A tryptophan supplied the largest side chain in a mostly helical site on the target, a phage integrase SAM-like domain-containing protein from Bacteroides. It shared that surface with aliphatic side chains, serines and several arginines, and the binder set against it was a nanobody (VHH).

Target sequence: MKQKLLLEMLSSTILELRANGQWGTAHVYRSARNSFSAFNDDKDIPFCKLNPNLLKRFEIYLRQRRCSWNTVSTYMKVLRAVYNRAVDNGYALYIPRLFRHVHTSVCADQRRSLDASDIGNFYR

Starting nanobody: QLQLVESGGGLVQAGGSMRLSCAASGSIVNYEMGWHRQAPGKQRELVAAILGSATYYDDSVKGRFTISRDNTKNTVYLQMNSLKVEDTAVYYCARLDERYYGRYYWGQGTQVTVSS

Residues are numbered sequentially along each chain, without an antibody numbering scheme. Every structure and outcome below reflects a computed view of the interface, and none was measured in a laboratory.

In the starting complex, Glu32 of the binder's CDR1 lay against target Leu15 and Arg18 and formed salt bridges with Arg18 and Arg30. From CDR2, Leu51 met target Ser11, Ile14, Leu15 and Arg33, Ala54 met Ser11 and Ser12, and Tyr56 covered Leu15 and Ala19. From CDR3, Leu96 rested on target Arg18, Glu98 on Arg30, and Tyr101 on Trp23, Gly24 and His27, while Tyr104 touched Trp23 and hydrogen-bonded to Arg18. This design was the first running best.

## Variant 1: E98S

Against the target, the E98S form was predicted to perform worse than the running best. Glu98 in CDR3 had rested on target Arg30, which the short, neutral serine only grazed. Loss of reach or of negative charge near the arginine may have been responsible, and the mutation was dropped.

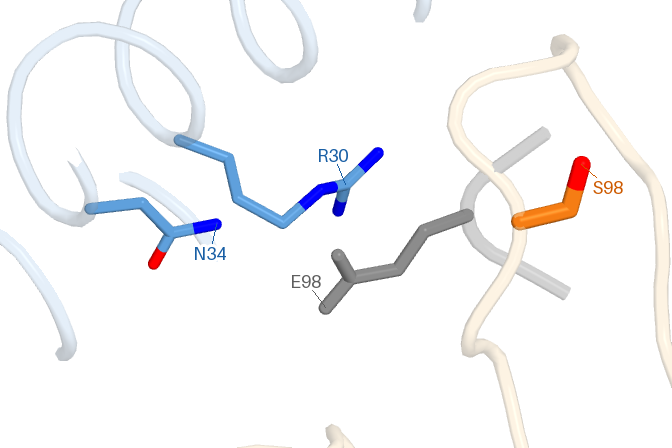
E98S is shown with the old side chain in gray, the new one in orange, and target Arg30 and Asn34 in blue. Only one of the repeated predictions is pictured each time, with dashes for its possible hydrogen bonds; the discussion ignores those that don't recur across predictions.

## Variant 2: L51V/E98D

In the L51V/E98D variant, modelled recognition of the target was far poorer. Both side chains became shorter, one at the CDR2 contact with target Ile14 and Leu15, the other at the CDR3 contact with Arg30. The binder could no longer be placed reliably, and this variant alone could not divide the blame. Neither mutation was kept.

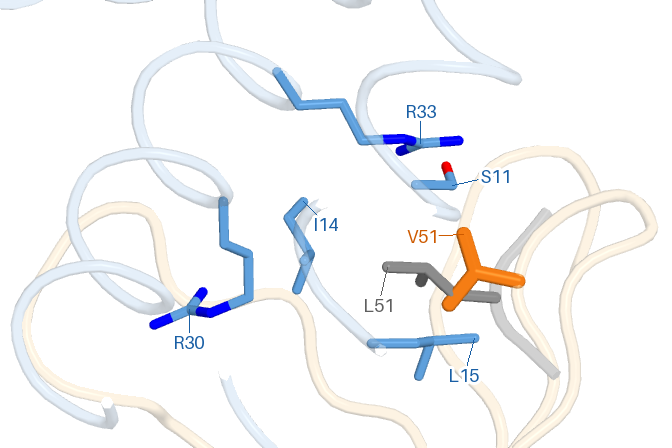
L51V is shown with target Ser11, Ile14, Leu15, Arg30 and Arg33.

## Variant 3: E98D

The E98D variant was set against the running best, and its predicted binding was about the same. Asp98 traded packing against target Arg30 for a backbone hydrogen bond to His27, while binder Tyr104 lost its contact with Trp23. The shorter acid was tolerated but not adopted, a result that implicated L51V in the preceding loss.

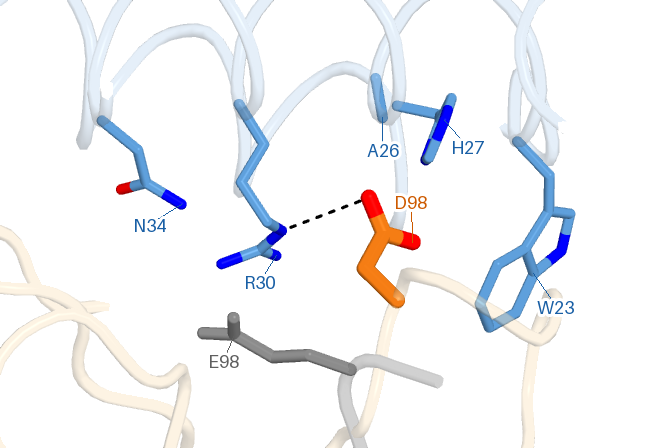
E98D is shown with target Trp23, Ala26, His27, Arg30 and Asn34.

## Variant 4: S53M

In models of the complex, the S53M variant bound about as favorably as the running best. Ser53 in CDR2 had only brushed target Glu8, and methionine found no lasting partner. A longer hydrophobic side chain generally helps only if it can be buried, which apparently did not happen here. Serine stayed.

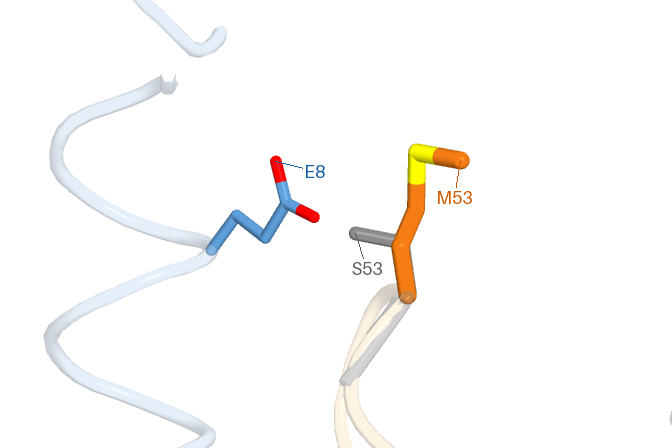
S53M is shown with target Glu8.

## Variant 5: I50L/L51N

Under I50L/L51N, computed binding to the target was far worse. In CDR2, Ile50 had made only a glancing contact with target Leu15, whereas Leu51 had been seated among Ser11, Ile14, Leu15 and Arg33. The variant had no dependable pose and was discarded. A polar amide facing aliphatic groups seemed the likelier cause, although the mutations were not separated.

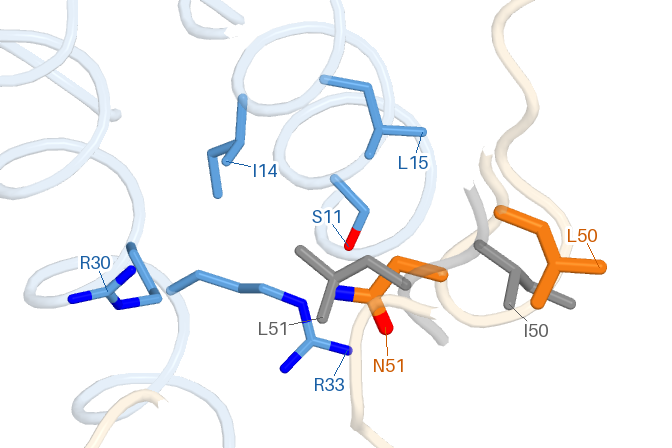
I50L/L51N is shown with target Ser11, Ile14, Leu15, Arg30 and Arg33.

## Variant 6: L51G

The L51G form was predicted to perform far worse than the running best. Glycine removed the whole side chain that had joined CDR2 to target Ile14 and Leu15, and no well-defined complex emerged. Lost hydrophobic burial was a plausible cause, perhaps compounded by a more flexible loop. Leucine was retained.

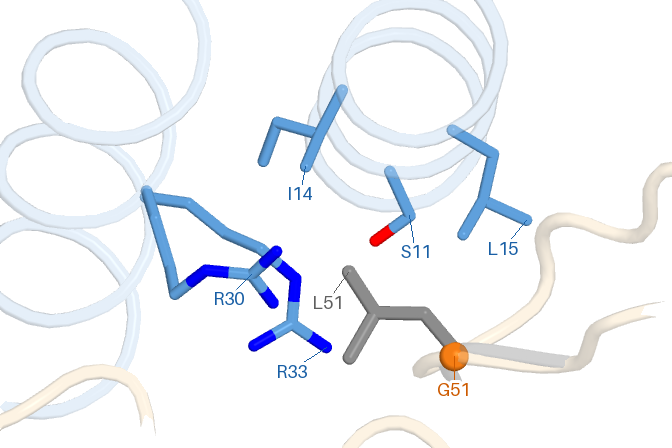
L51G, laid onto the earlier design's pose, is shown with target Ser11, Ile14, Leu15, Arg30 and Arg33.

## Variant 7: L51T

In the L51T variant, predicted recognition was far poorer. The packing of binder Leu51 gave way to an uncertain placement, and the variant was set aside. Threonine, like valine, branches close to the backbone and probably could not reach as far toward target Ile14 and Leu15. It also brought a hydroxyl to that nonpolar patch.

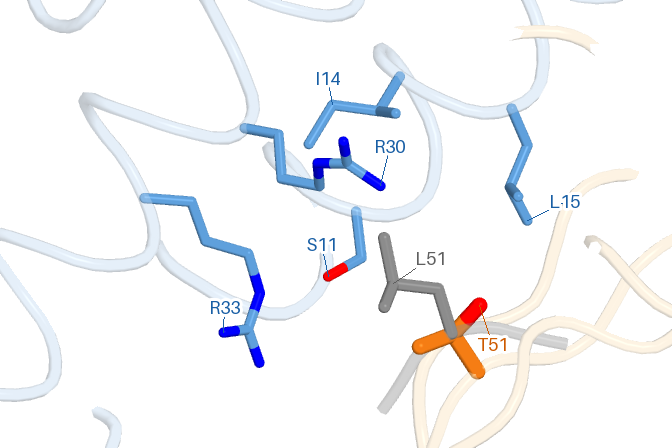
L51T is shown with target Ser11, Ile14, Leu15, Arg30 and Arg33.

## Variant 8: E98D/Y100V

When E98D/Y100V was compared with the running best, its computed binding was essentially indistinguishable. Asp98 lay against target Arg30, with a backbone hydrogen bond to His27 and a hydrogen bond to Asn34. Position 100, also in CDR3, made no persistent contact as either tyrosine or valine. The new hydrogen bonds brought no evident gain, possibly because they merely replaced bonds to water, and the pair was not carried forward.

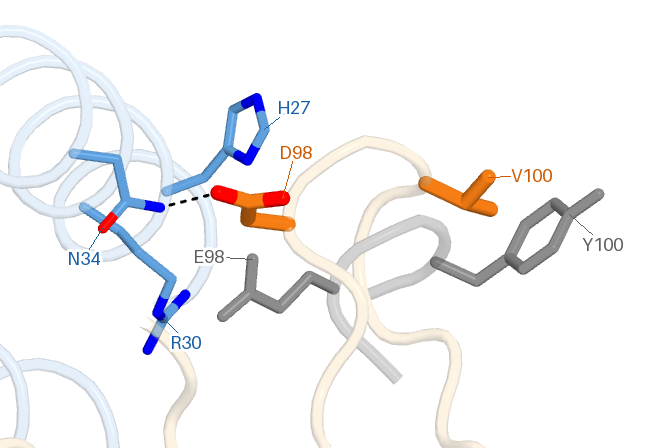
E98D/Y100V is shown with target His27, Arg30 and Asn34.

## Variant 9: L51A

As modelled, the L51A variant bound far less favorably than the running best. Alanine kept this CDR2 position nonpolar but offered only a methyl group where leucine had spanned target Ser11, Ile14, Leu15 and Arg33. No convincing arrangement was found, suggesting that bulk mattered as well as hydrophobic character. The mutation was rejected.

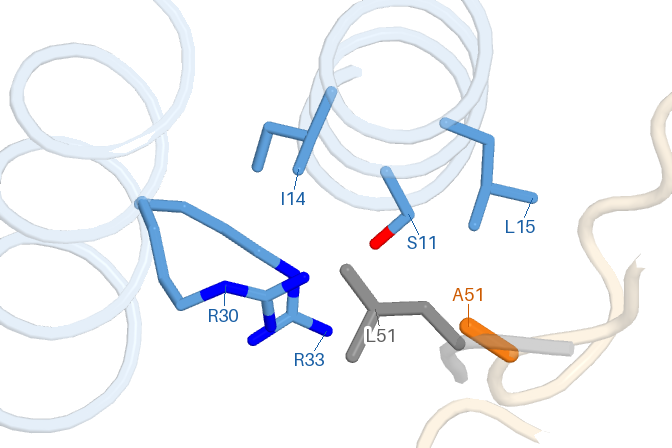
L51A is shown with target Ser11, Ile14, Leu15, Arg30 and Arg33.

## Variant 10: A54Q

Under A54Q, predicted binding was worse. Glutamine preserved the CDR2 contacts with target Ser11 and Ser12 and extended to Glu8, but binder Glu32 lost its salt bridge to Arg30. The larger side chain may have disturbed the seating of the nanobody, gaining a local contact at the expense of an ion pair elsewhere. It was not kept.

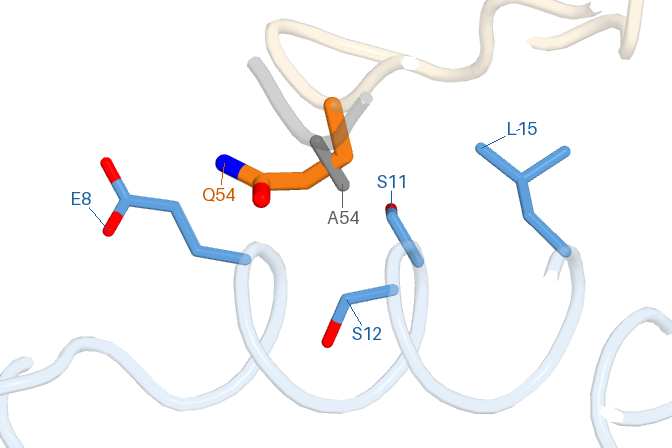
A54Q is shown with target Glu8, Ser11, Ser12 and Leu15.

## Variant 11: L51E

Against the target, the L51E form was expected to perform far worse than the running best. Leu51 in CDR2 had touched target Arg33, a conceivable partner for an acid, but also Ile14 and Leu15. With glutamate the pose was unresolved, perhaps because desolvating a carboxylate there cost more than an ion pair could repay. Leucine remained.

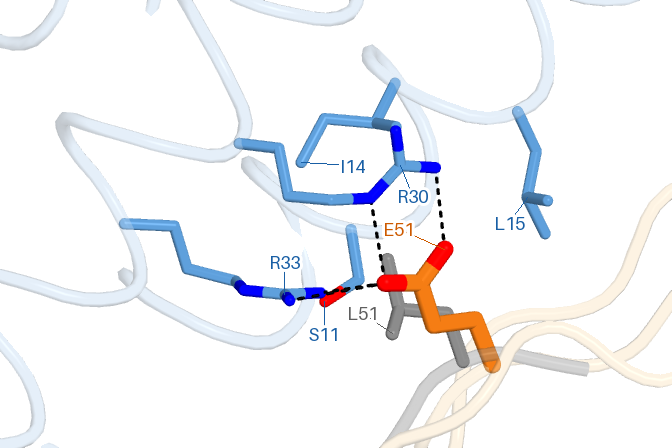
L51E is shown with target Ser11, Ile14, Leu15, Arg30 and Arg33.

## Variant 12: E32D/L51E

In the E32D/L51E variant, computed recognition was far poorer. Besides replacing the CDR2 leucine, it shortened the CDR1 acid that had bridged target Arg18 and Arg30. It gave no trustworthy complex and was dropped. Since L51E alone had been so damaging, little could be learned about aspartate at position 32.

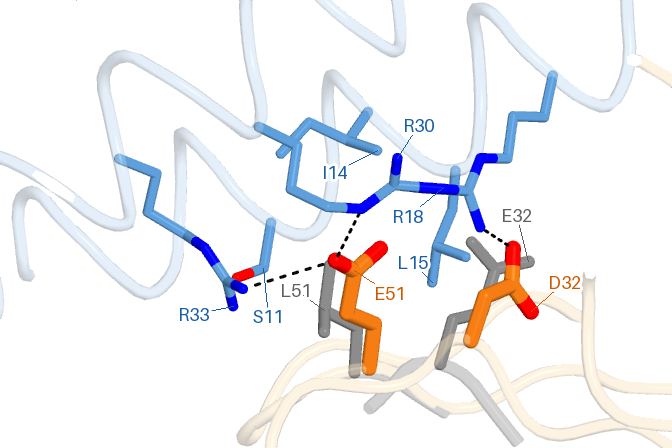
E32D/L51E is shown with target Ser11, Ile14, Leu15, Arg18, Arg30 and Arg33.

## Variant 13: E98Y

The E98Y variant was set against the running best, and its modelled binding was inferior. Where the CDR3 glutamate had met target Arg30, tyrosine also reached Ile14, Arg18, Trp23 and His27. However, the nanobody shifted, and its Glu32 lost the salt bridge to Arg30. The ring's broader packing apparently did not compensate for the rearrangement and the missing charge, and the running best stood.

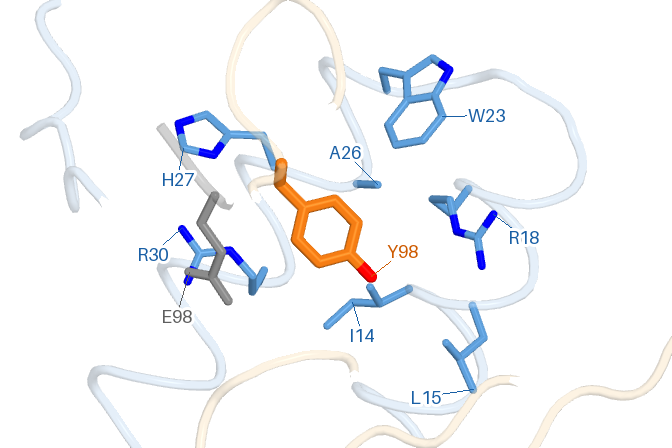
E98Y, with the old binder laid onto the new pose, is shown with target Ile14, Arg18, Trp23, His27 and Arg30.

## Variant 14: Y56V

In the computed complex, the Y56V variant bound about as favorably as the running best. Valine held the CDR2 contact with target Leu15 but gave up Ala19, and binder Tyr104 no longer lay against Trp23. A smaller nonpolar group thus seemed sufficient at position 56, although it offered no advantage and was not adopted.

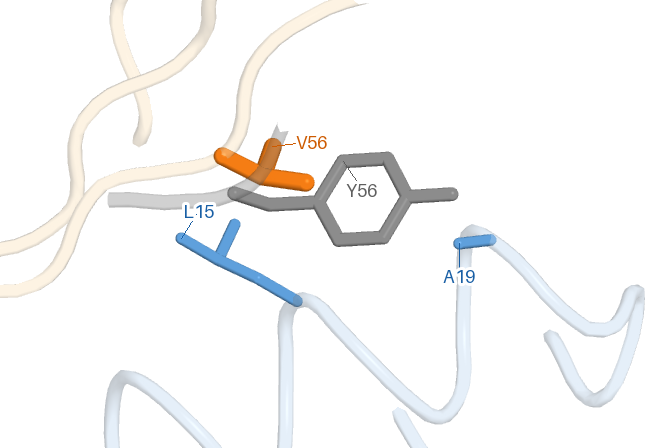
Y56V is shown with target Leu15 and Ala19.

## Variant 15: A54G/E98D

Under A54G/E98D, predicted binding was far better, and the variant became the running best. Both mutated positions nevertheless lost packing. Ala54 had rested on target Ser11 and Ser12, whereas Gly54 only skimmed these, Glu8 and Leu15. Asp98 left target Arg30 and had no steady partner.

The gains lay elsewhere. Binder Asn30 formed a backbone hydrogen bond to target Arg30, binder Ala49 met target Leu15, and Leu51 extended its packing to Arg30. Meanwhile, the binder lost the salt bridge from Glu32 to Arg30 and the contact of Tyr101 with Trp23. Because E98D alone had been neutral, A54G or its combination with E98D was the probable source of the gain. Removing a methyl group and freeing the backbone may have let CDR2 settle more closely against the helix.

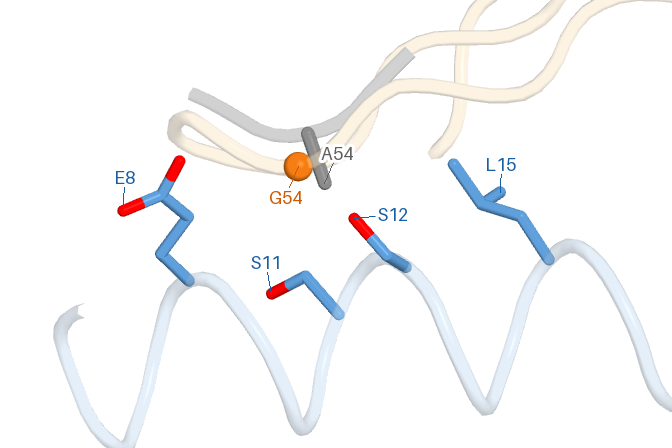
A54G is shown with target Glu8, Ser11, Ser12 and Leu15.

## Variant 16: Y101P

The Y101P form was predicted to perform better than the running best, and the mutation was carried forward with A54G/E98D. Tyr101 in CDR3 had by then no stable contact, and proline only lightly touched target Trp23, but binder Glu32 regained its salt bridge to Arg30. So faint a direct contact hardly explained the improvement. Proline restricts the backbone and may have steadied a favorable loop conformation.

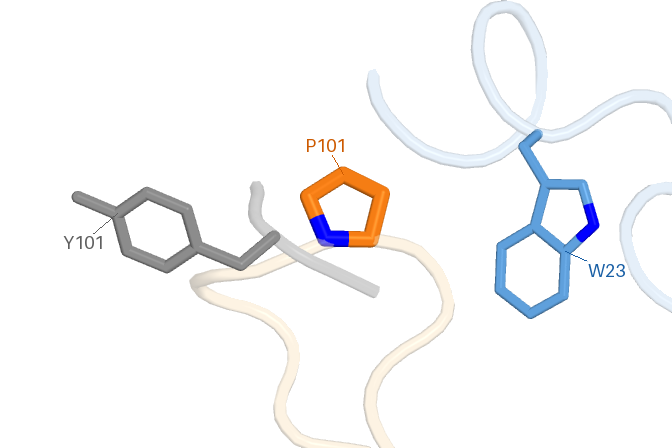
Y101P is shown with target Trp23.

## Variant 17: A49Y

In the A49Y variant, modelled recognition was far poorer. Ala49 in CDR2 had fitted against target Leu15, and with tyrosine the binder had no credible placement. A space suited to a methyl group probably could not hold an aromatic ring. The mutation was discarded.

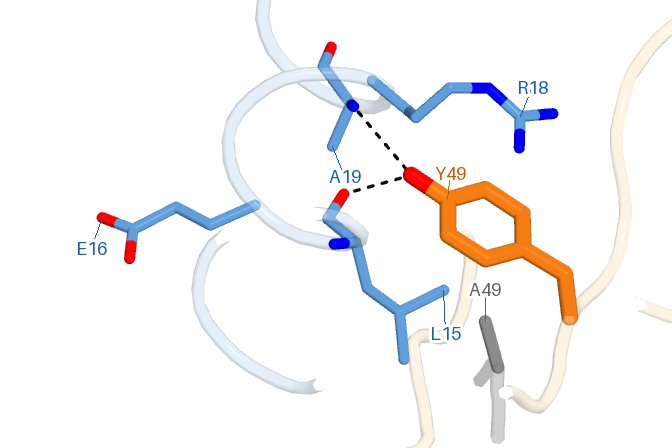
A49Y is shown with target Leu15, Glu16, Arg18 and Ala19.

## The resulting interface

The best design overall was A54G/E98D/Y101P, which had a confidently modelled interface and was predicted to bind far better than the starting nanobody.

Final sequence: QLQLVESGGGLVQAGGSMRLSCAASGSIVNYEMGWHRQAPGKQRELVAAILGSGTYYDDSVKGRFTISRDNTKNTVYLQMNSLKVEDTAVYYCARLDDRYPGRYYWGQGTQVTVSS

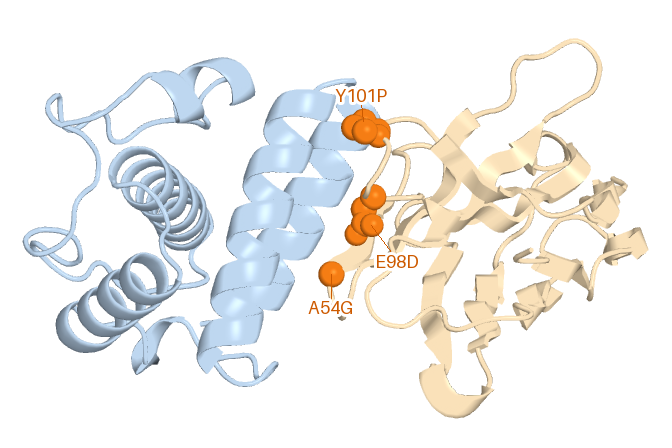
The whole final complex is shown with the target in pale blue, the binder in pale orange, and the side chains that differ from the start as orange spheres.

Target Leu15 was surrounded by binder Glu32, Ala49, Leu51 and Tyr56. Along the same helix, binder Ser53 met Glu8, Thr55 made a backbone hydrogen bond to Ser12, Tyr56 reached Glu16 and Ala19, and framework Leu46 also touched Ala19. Target Arg30 formed salt bridges with binder Glu32 and Asp98 and a backbone hydrogen bond with Asn30, while Glu32 also paired with target Arg18. Binder Leu96 and Tyr104 lay against target Trp23.

For this target, the predictions favored close nonpolar packing around Ile14 and Leu15, bordered by acids facing Arg18 and Arg30. The clearest preference was for leucine at binder position 51, where every variant with a smaller, polar or charged replacement fared far worse. Small residues were favored nearby, with alanine at 49 and glycine at 54, the latter tested only alongside Asp98. Position 98 accepted either acid in preference to serine or tyrosine, position 56 accepted tyrosine or valine, and proline was favored at 101 in the A54G/E98D background.

The predictions argued against bulk at positions 49 and 54 and an aromatic ring at 98, even where a larger side chain added contacts. Glu32 appeared worth preserving, although it was never mutated alone and one large gain came despite the loss of its bridge to target Arg30.